Interviewer: The target is a carbon-nitrogen hydrolase family protein from Burkholderiales.

Target sequence: MKNDIRIAAAQTVDQHNFQANLVQHCRFIEAAGREGVELLVFPELSLTGYHREQASALSVEMTSPGLEALRRVSASSDVVAVAGAPLMVDGRLFIASMVIMPDGSMTSYCKQHLHPGEDLFFHPGSAGPANLESMGVALAICADTNFPEHAATASALSASIYAASCLITSRGYDQDSAQLSAYAAKHAYAVLLANHGGSTGGFEVAGKSAIWDEQGNCVSAALSTGAHLVIGERSSGQWTGRVMPQPFHEPI

Starting minibinder sequence: MTKEEYRKEALKMLLLYSIDFIVEAYIEMDGDEDFEEVQEKTSKKINENISKISDEEANEIRQDLYDYYDGDDEAFDKLLEKLKKIMK

A model of the two together, with the target as the first chain:
Amino acid sequence: MKNDIRIAAAQTVDQHNFQANLVQHCRFIEAAGREGVELLVFPELSLTGYHREQASALSVEMTSPGLEALRRVSASSDVVAVAGAPLMVDGRLFIASMVIMPDGSMTSYCKQHLHPGEDLFFHPGSAGPANLESMGVALAICADTNFPEHAATASALSASIYAASCLITSRGYDQDSAQLSAYAAKHAYAVLLANHGGSTGGFEVAGKSAIWDEQGNCVSAALSTGAHLVIGERSSGQWTGRVMPQPFHEPI
Amino acid sequence: MTKEEYRKEALKMLLLYSIDFIVEAYIEMDGDEDFEEVQEKTSKKINENISKISDEEANEIRQDLYDYYDGDDEAFDKLLEKLKKIMK
């Protein structure tokens, strides 16, 4: 029996501006905290939007001052946040999930399987998918999910949740979502998809961020594009879900 | 630190990260000051004072910032007025 947990996908809308995206991220983390969410996952490259040629100029480092607001909000909300950014490490650029912990620590997962064309600008990551062992969470970034061995490795490392940060287009959604549902059933773990809610990098996106249970049943999903917090909770072996569109109500 | 103290620190970081945008607005409103001088003064005042305001005042500033990003241009004017009071 898997532990009780409340998780969410942050379906954010790229604001085409780092500061505006950063404010949106903080706002989602605060809302997730009010809802008792323990893990909040953002889309691929959510802090900057999807860029290849410009990604180096938009990149962050682990010590970037711009990430300090995320550390503070993670701590105040008691939420583990997984935010997308281009990460520069020793002159190498990666597509990364920045993992921000409520204790102030930050780690990263770097996309292992680059989409064609990304390899001209980014390096592939070498670490495996199991980045949040204490929560039983394995991280994936978009094209990672096209490789069954990536999903299988998460299972072999005893992940109970496979969390994917993606950019999935309207055209690709049916196939990609069916694949994610199938991984959930095959490996008996929950799957979370955090997809963009608005155009980014010139792509029209599907939105429809979602959570599937260990049988591959969808238990929570945004029905469209737009900014949404997509929540799923496992309690006593049962999943429930709900979705909150922005703006989030906040008591004064 | 309490949760509200962390929330004020997050607000401070968001304001300081956006400092050039805030300073540009003040220079446009007030005219004729050196950008670097206004930036240094404004940054210092924000850094010194955000932790000292009441939780209610911080919530109002935070809400104005969020409303501005939701497309409410009047909220930005309210934000600038509240920050001006803090800097006095």
């Amino acid at each position: 029996m898997k532990n009780d947990i409340r998780i969410a996908a942050a379906q954010t809308v790229d604001q085409h501006n780092f500061q505006a995206n950063l404010v949106q991220h903080c706002r989602f983390i605060e809302a997730a905290g009010r809802e008792g969410v323990e893990l909040l996952v953002f889309p691929e490259l959510s802090l900057t939007g999807y860029h290849r040629e410009q990604a180096s100029a938009l990149s962050v480092e682990m010590t970037s001052p711009g990430l300090e607001a995320l550390r503070r909000v993670s701590a105040s909300s008691d939420v583990v946040a997984v935010a997308g950014a281009p990460l520069m490490v020793d002159g190498r650029l990666f597509i990364a999930s920045m993992v921000i912990m409520p204790d102030g620590s930050m780690t990263s997962y770097c996309k292992q399987h680059l989409h064609p064309g990304e390899d001209l600008f980014f390096h592939p990551g070498s670490a495996g998918p199991a980045n949040l062992e204490s929560m039983g969470v394995a991280l994936a970034i978009c094209a990672d999910t096209n490789f069954p061995e990536h999903a299988a490795t998460a299972s072999a490392l005893s992940a109970s949740i496979y969390a994917a940060s993606c950019l999935i287009t309207s055209r690709g959604y049916d196939q990609d979502s069916a694949q994610l549902s199938a991984y959930a059933a095959k490996h008996a773990y929950a799957v979370l998809l955090a997809n963009h809610g608005g155009s980014t990098g010139g792509f029209e996106v599907a939105g429809k961020s979602a959570i599937w249970d260990e049988q591959g049943n969808c238990v929570s999903a945004a029905l469209s594009t737009g900014a949404h917090l997509v929540i799923g909770e496992r309690s006593s072996g049962q999943w429930t879900g709900r979705v909150m569109p922005q703006p989030f109500h906040e008591p004064i | 630190m309490t949760k509200e103290e962390y929330r004020k620190e997050a607000l401070k970081m968001l304001l300081l990260y956006s400092i050039d945008f805030i300073v540009e607005a003040y220079i446009e409103m007030d005219g004729d000051e050196d950008f670097e001088e206004v930036q240094e003064k404004t940054s210092k005042k924000i850094n010194e004072n955000i932790s000292k305001i009441s939780d209610e005042e911080a919530n109002e500033i935070r809400q104005d910032l969020y409303d501005y990003y939701d497309g409410d241009d009047e909220a930005f004017d309210k934000l600038l007025e509240k920050l001006k009071k803090i800097m006095k």

All structures and binding outcomes here are computed predictions, not measurements.

What does E56D+Y69W do to the binder in the first trial?

Designer: Predicted affinity decreases sharply, so the starting design stays as the reference. In binder helix 3, E56 has no steady contact with the target, while Y69 rests against target A20 and V23. The variant cannot be placed confidently. Tryptophan may be too bulky for that spot, but the two substitutions aren't separated.

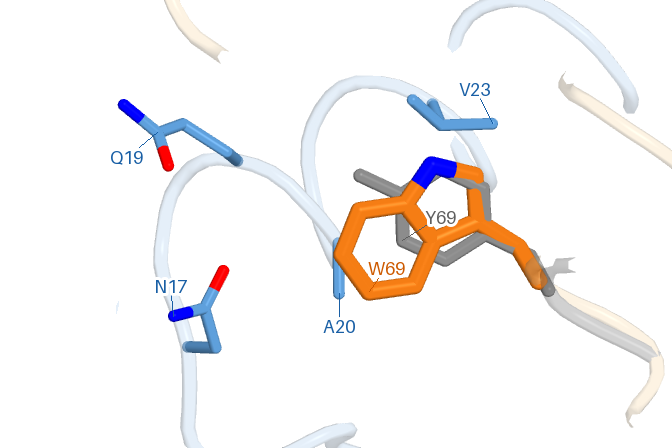
Binder Y69W near target N17, Q19, A20 and V23, with the old side chain gray, the new one orange and target residues blue. Throughout, dashed lines are the polar contacts of just the one model drawn; the discussion ignores those that don't recur across predictions.

Interviewer: What about K3R+E9M, in helix 1?

Designer: It ranks far lower. In the reference, binder K3 lies against target S76, and binder E9 against target R72. No reliable arrangement emerges for the variant. Arginine preserves the charge at position 3, whereas methionine removes a negative charge beside the positive R72, which could be costly.

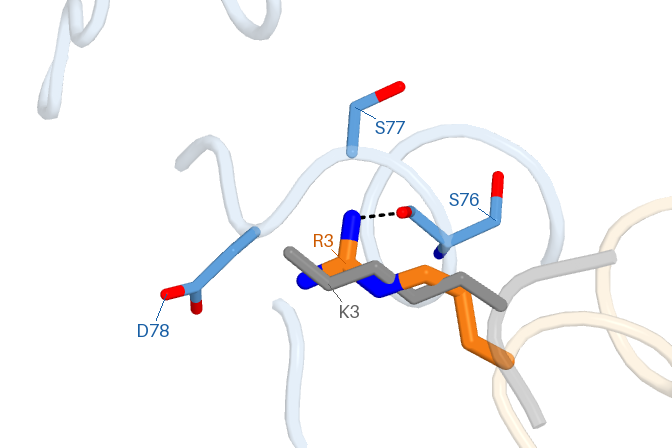
Binder K3R beside target S76, S77 and D78.

Interviewer: And M13A+E33D?

Designer: Computed binding goes up, and this becomes the reference. Binder A13 keeps methionine's contacts with target E68 and A69, and binder Y17 gains one with target P65. Loop position 33 has no steady contact before or after. Helix 1 may settle a little differently, though the contacts don't clearly explain the gain.

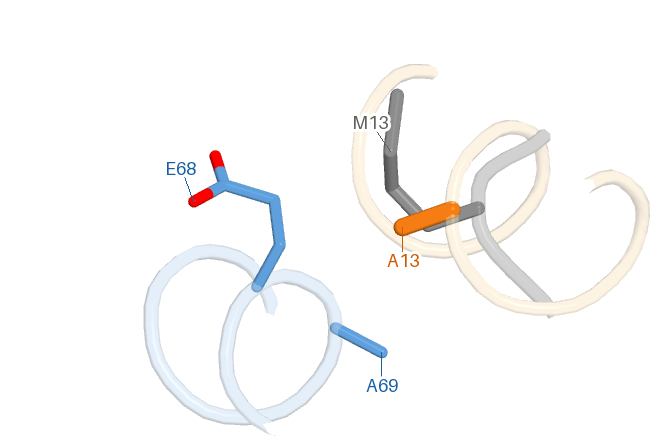
Binder M13A beside target E68 and A69.

Interviewer: How does F21H+Y66L compare with that new reference?

Designer: The modelled interaction gets much weaker. Binder F21 only grazes target Q19, but Y66, in helix 3, lies across target V23, R27 and E30 and hydrogen-bonds to E30. The variant's position is uncertain. Leucine has neither tyrosine's broad ring nor its hydroxyl, so Y66L is the likelier cause.

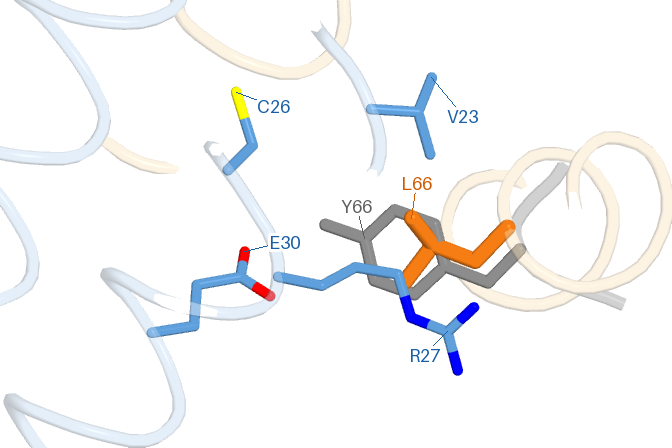
Binder Y66L, overlaid on the earlier design's pose, with target V23, C26, R27 and E30.

Interviewer: What happens with A13H+Y66E?

Designer: Predicted affinity decreases greatly, and there is no dependable model of the complex. Histidine puts a polar ring where alanine meets target E68 and A69. Glutamate replaces the hydrogen-bond donor facing target E30 with a like charge, so repulsion is plausible, although either substitution could contribute.

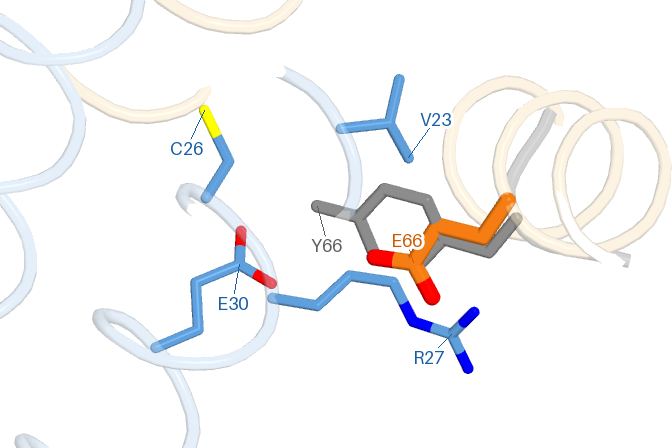
Binder Y66E, superimposed on the earlier design's pose, near target V23, C26, R27 and E30.

Interviewer: And A10V+Y66D?

Designer: That also ranks far lower. Binder A10 sits against target R72 and V73, where branched valine might crowd, and aspartate brings another acid toward target E30. The new contacts can't be assigned. Taken together, the Y66 replacements suggest that the tyrosine matters, though each comes with a second substitution.

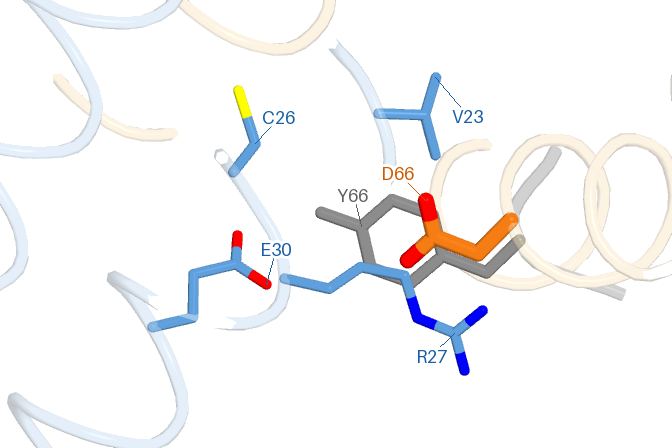
Binder Y66D, laid onto the earlier design's pose, with target V23, C26, R27 and E30.

Interviewer: What does M1Y+R62K do?

Designer: Predicted affinity increases, and both substitutions are carried forward. In helix 3, binder R62 hardly reaches target E30, whereas K62 lies against it and forms a salt bridge. Position 1 goes from no steady contact to a light touch on target R72, while binder R7 loses its salt bridge to target E250. Lysine may present its charge to E30 at a better distance, but Y1 could share the credit.

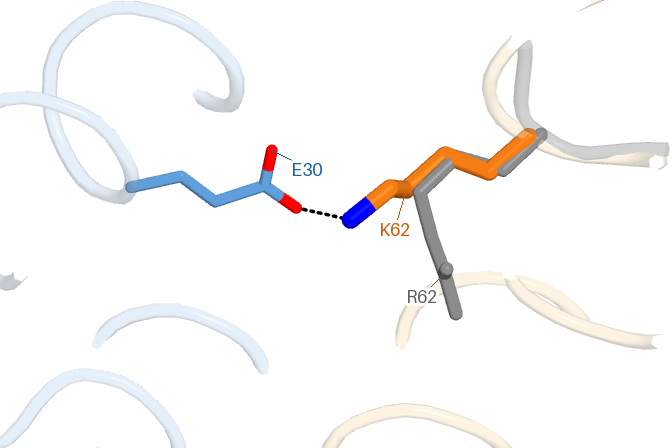
Binder R62K beside target E30.

Interviewer: How does R7Y+L14V fare?

Designer: Computed binding goes down steeply. Binder R7 just brushes target S76, while L14, in helix 1, nestles against a hydrophobic patch of target L22, C26 and A69. The variant has no trustworthy placement. Valine is shorter and less favorable in a helix, so it may leave that patch poorly covered.

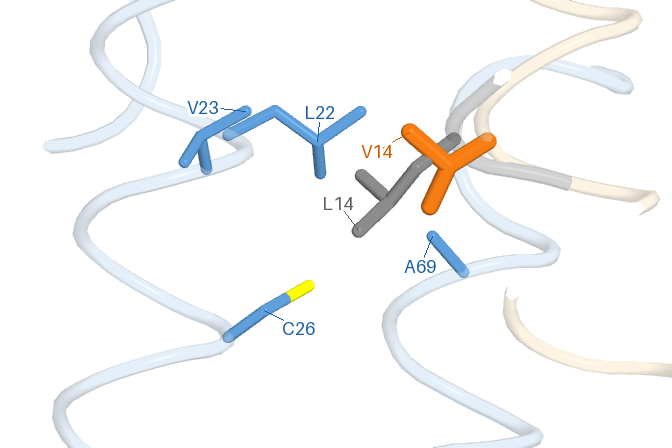
Binder L14V among target L22, V23, C26 and A69.

Interviewer: What about E9D+L14R?

Designer: The modelled interaction gets far weaker, with no clear binding geometry. Aspartate shortens the acid next to target R72, and arginine sends a charge toward the patch that leucine covers. Burying a charge among nonpolar side chains is generally expensive, which makes L14R the main suspect.

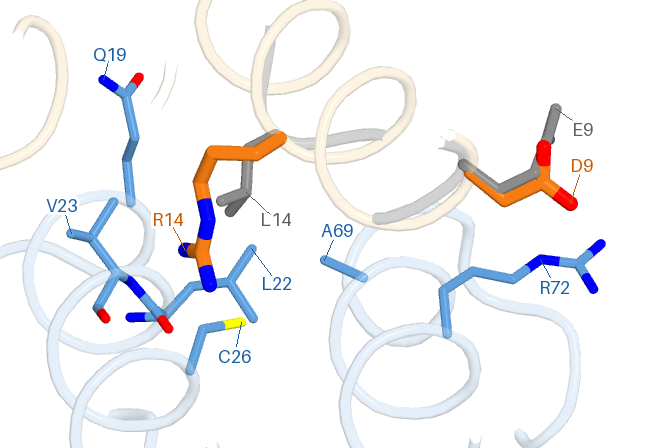
Binder E9D+L14R, overlaid on the earlier design's pose, with target L22, V23, C26, A69 and R72.

Interviewer: And A10F+L14V?

Designer: It ranks much lower than the reference. Binder A10 lies close to target R72 and V73, perhaps too close to admit a phenyl ring, though the variant's contacts are unresolved. L14V now features in two large losses, which supports a need for leucine's reach without isolating it.

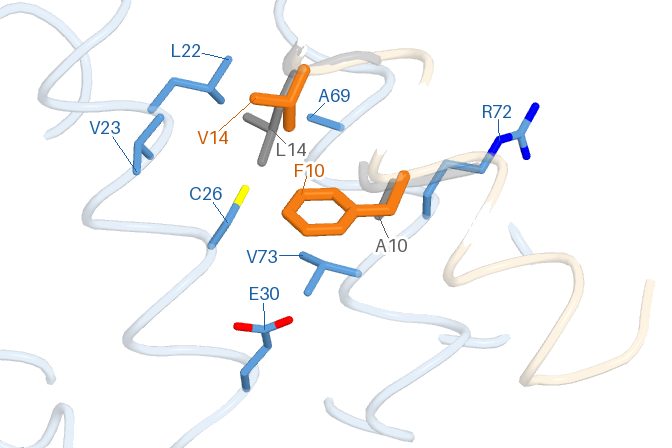
Binder A10F+L14V near target L22, C26, A69, R72 and V73.

Interviewer: What comes of S18N+K62Y?

Designer: A large decrease in predicted affinity. In the reference, binder S18 hydrogen-bonds to target Q19, and binder K62 pairs with target E30. The variant doesn't settle into a convincing position. Neutral tyrosine cannot keep the salt bridge, and the longer asparagine might not fit serine's place, so either could be responsible.

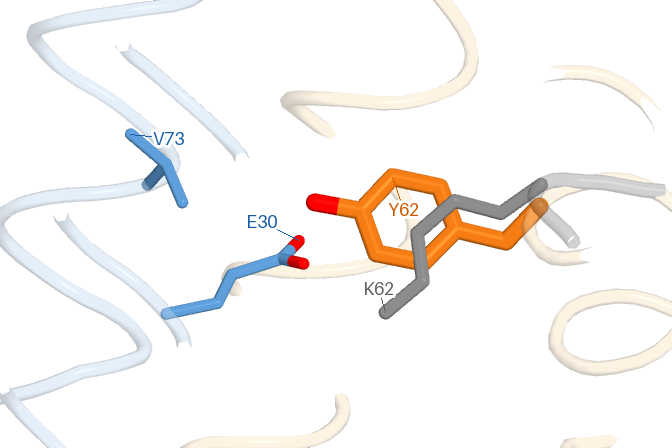
Binder K62Y, superimposed on the earlier design's pose, beside target E30 and V73.

Interviewer: How about A13F+Y17E?

Designer: The modelled interaction gets stronger, making this the new reference. Binder F13 retains the contacts with target E68 and A69 and extends to R72. Binder E17 still lies against target F18, Q19 and L22, but gives up tyrosine's contact with G66. Elsewhere, binder E9 gains a salt bridge to target R72 and binder L14 reaches target V23, while the hydrogen bond from binder S18 to target Q19 disappears.

The phenyl ring may help hold R72 where E9 can pair with it, although Y17E could also contribute. Since both alanine and phenylalanine appear in improved designs, size alone doesn't explain position 13.

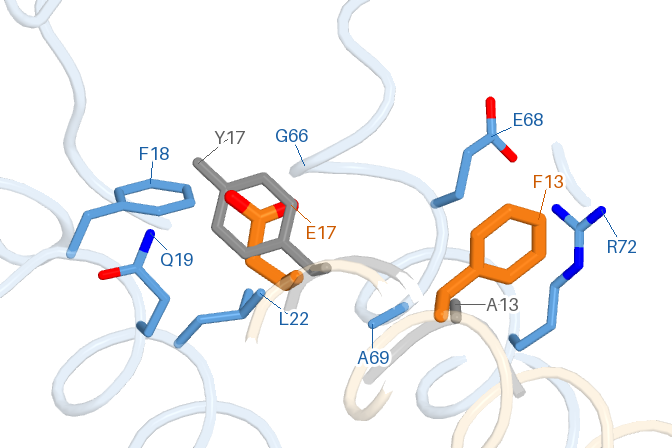
Binder A13F+Y17E with target F18, Q19, L22, G66, E68, A69 and R72.

Interviewer: What does Y6E+R7L do from there?

Designer: Computed binding goes down a long way. Binder Y6 rests on target R72, A75 and S76. E6 keeps the latter two contacts and forms a salt bridge with R72, L7 sits more firmly on S76 than arginine does, and binder E17 gains a hydrogen bond to the backbone of target G66.

However, binder E9 loses its own bridge to R72, F13 loses contact with that same arginine, and L14 no longer meets target V23. E6 may draw R72 out of a more favorable arrangement. A new salt bridge has to be weighed against what it displaces.

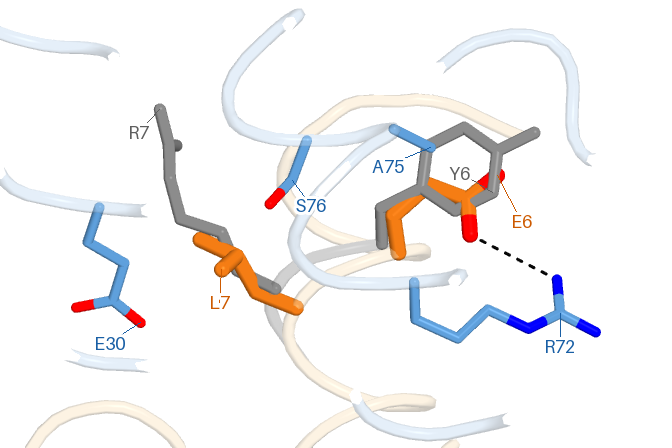
Binder Y6E+R7L near target E30, R72, A75 and S76.

Interviewer: And Y6I+A10I?

Designer: This pair ranks far lower, and its place on the target is unclear. It removes the ring spanning target R72, A75 and S76 and adds bulk where alanine meets R72. Valine, phenylalanine and isoleucine at position 10 all accompany large losses, hinting at limited room, though none appears alone.

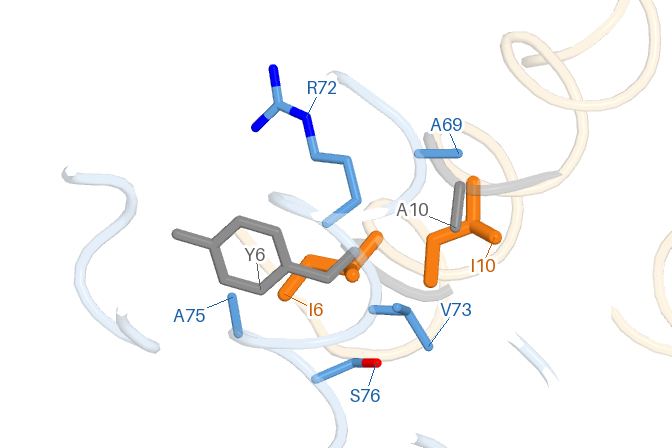
Binder Y6I+A10I with target A69, R72, V73, A75 and S76.

Interviewer: What is the result of E9V+D70S?

Designer: Predicted affinity decreases sharply. Binder V9 still touches target R72 but cannot form glutamate's salt bridge, and binder F13 loses its contact with R72 too. In helix 3, S70 offers target R27 a hydrogen bond in place of D70's salt bridge. Both arginines lose a charged partner, which probably explains the drop, though the share of each is unknown.

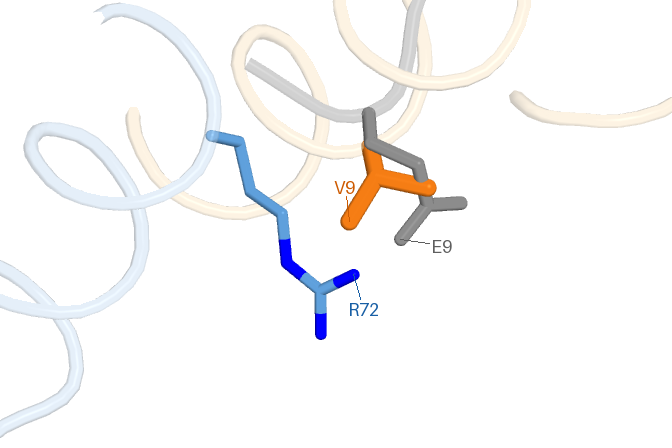
Binder E9V beside target R72.

Interviewer: Which design comes out best overall?

Designer: The one carrying M1Y+M13F+Y17E+E33D+R62K relative to the start. It ranks far higher than the starting design, and its interface is predicted with confidence.

Final sequence: YTKEEYRKEALKFLLLESIDFIVEAYIEMDGDDDFEEVQEKTSKKINENISKISDEEANEIKQDLYDYYDGDDEAFDKLLEKLKKIMK

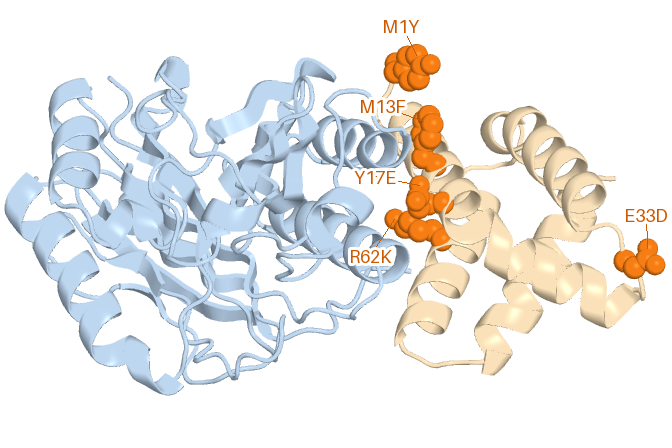
The whole final complex, with the target pale blue, the binder pale orange and side chains that differ from the start as orange spheres.

Interviewer: So what does this target want from a binder?

Designer: The predictions favor a hydrophobic center flanked by matched charges, with the caution that every substitution comes in a pair.

On binder helix 1, they favor leucine at 14 against target L22, V23, C26 and A69. Around target R72, they favor tyrosine at 6, glutamate at 9, a small alanine at 10 and phenylalanine at 13, with binder K3 nearby on target S76. Position 17 need not be aromatic, since glutamate covers target F18, Q19 and L22 when F13 is present.

On helix 3, they favor lysine at 62 and tyrosine at 66 for target E30, tyrosine at 69 over target Q19, A20 and V23, and aspartate at 70 for target R27.

They argue against bulk at 10, a shorter or charged side chain at 14, replacing the tyrosines at 6, 66 and 69, and neutralizing the binder's partners for target R27, E30 and R72.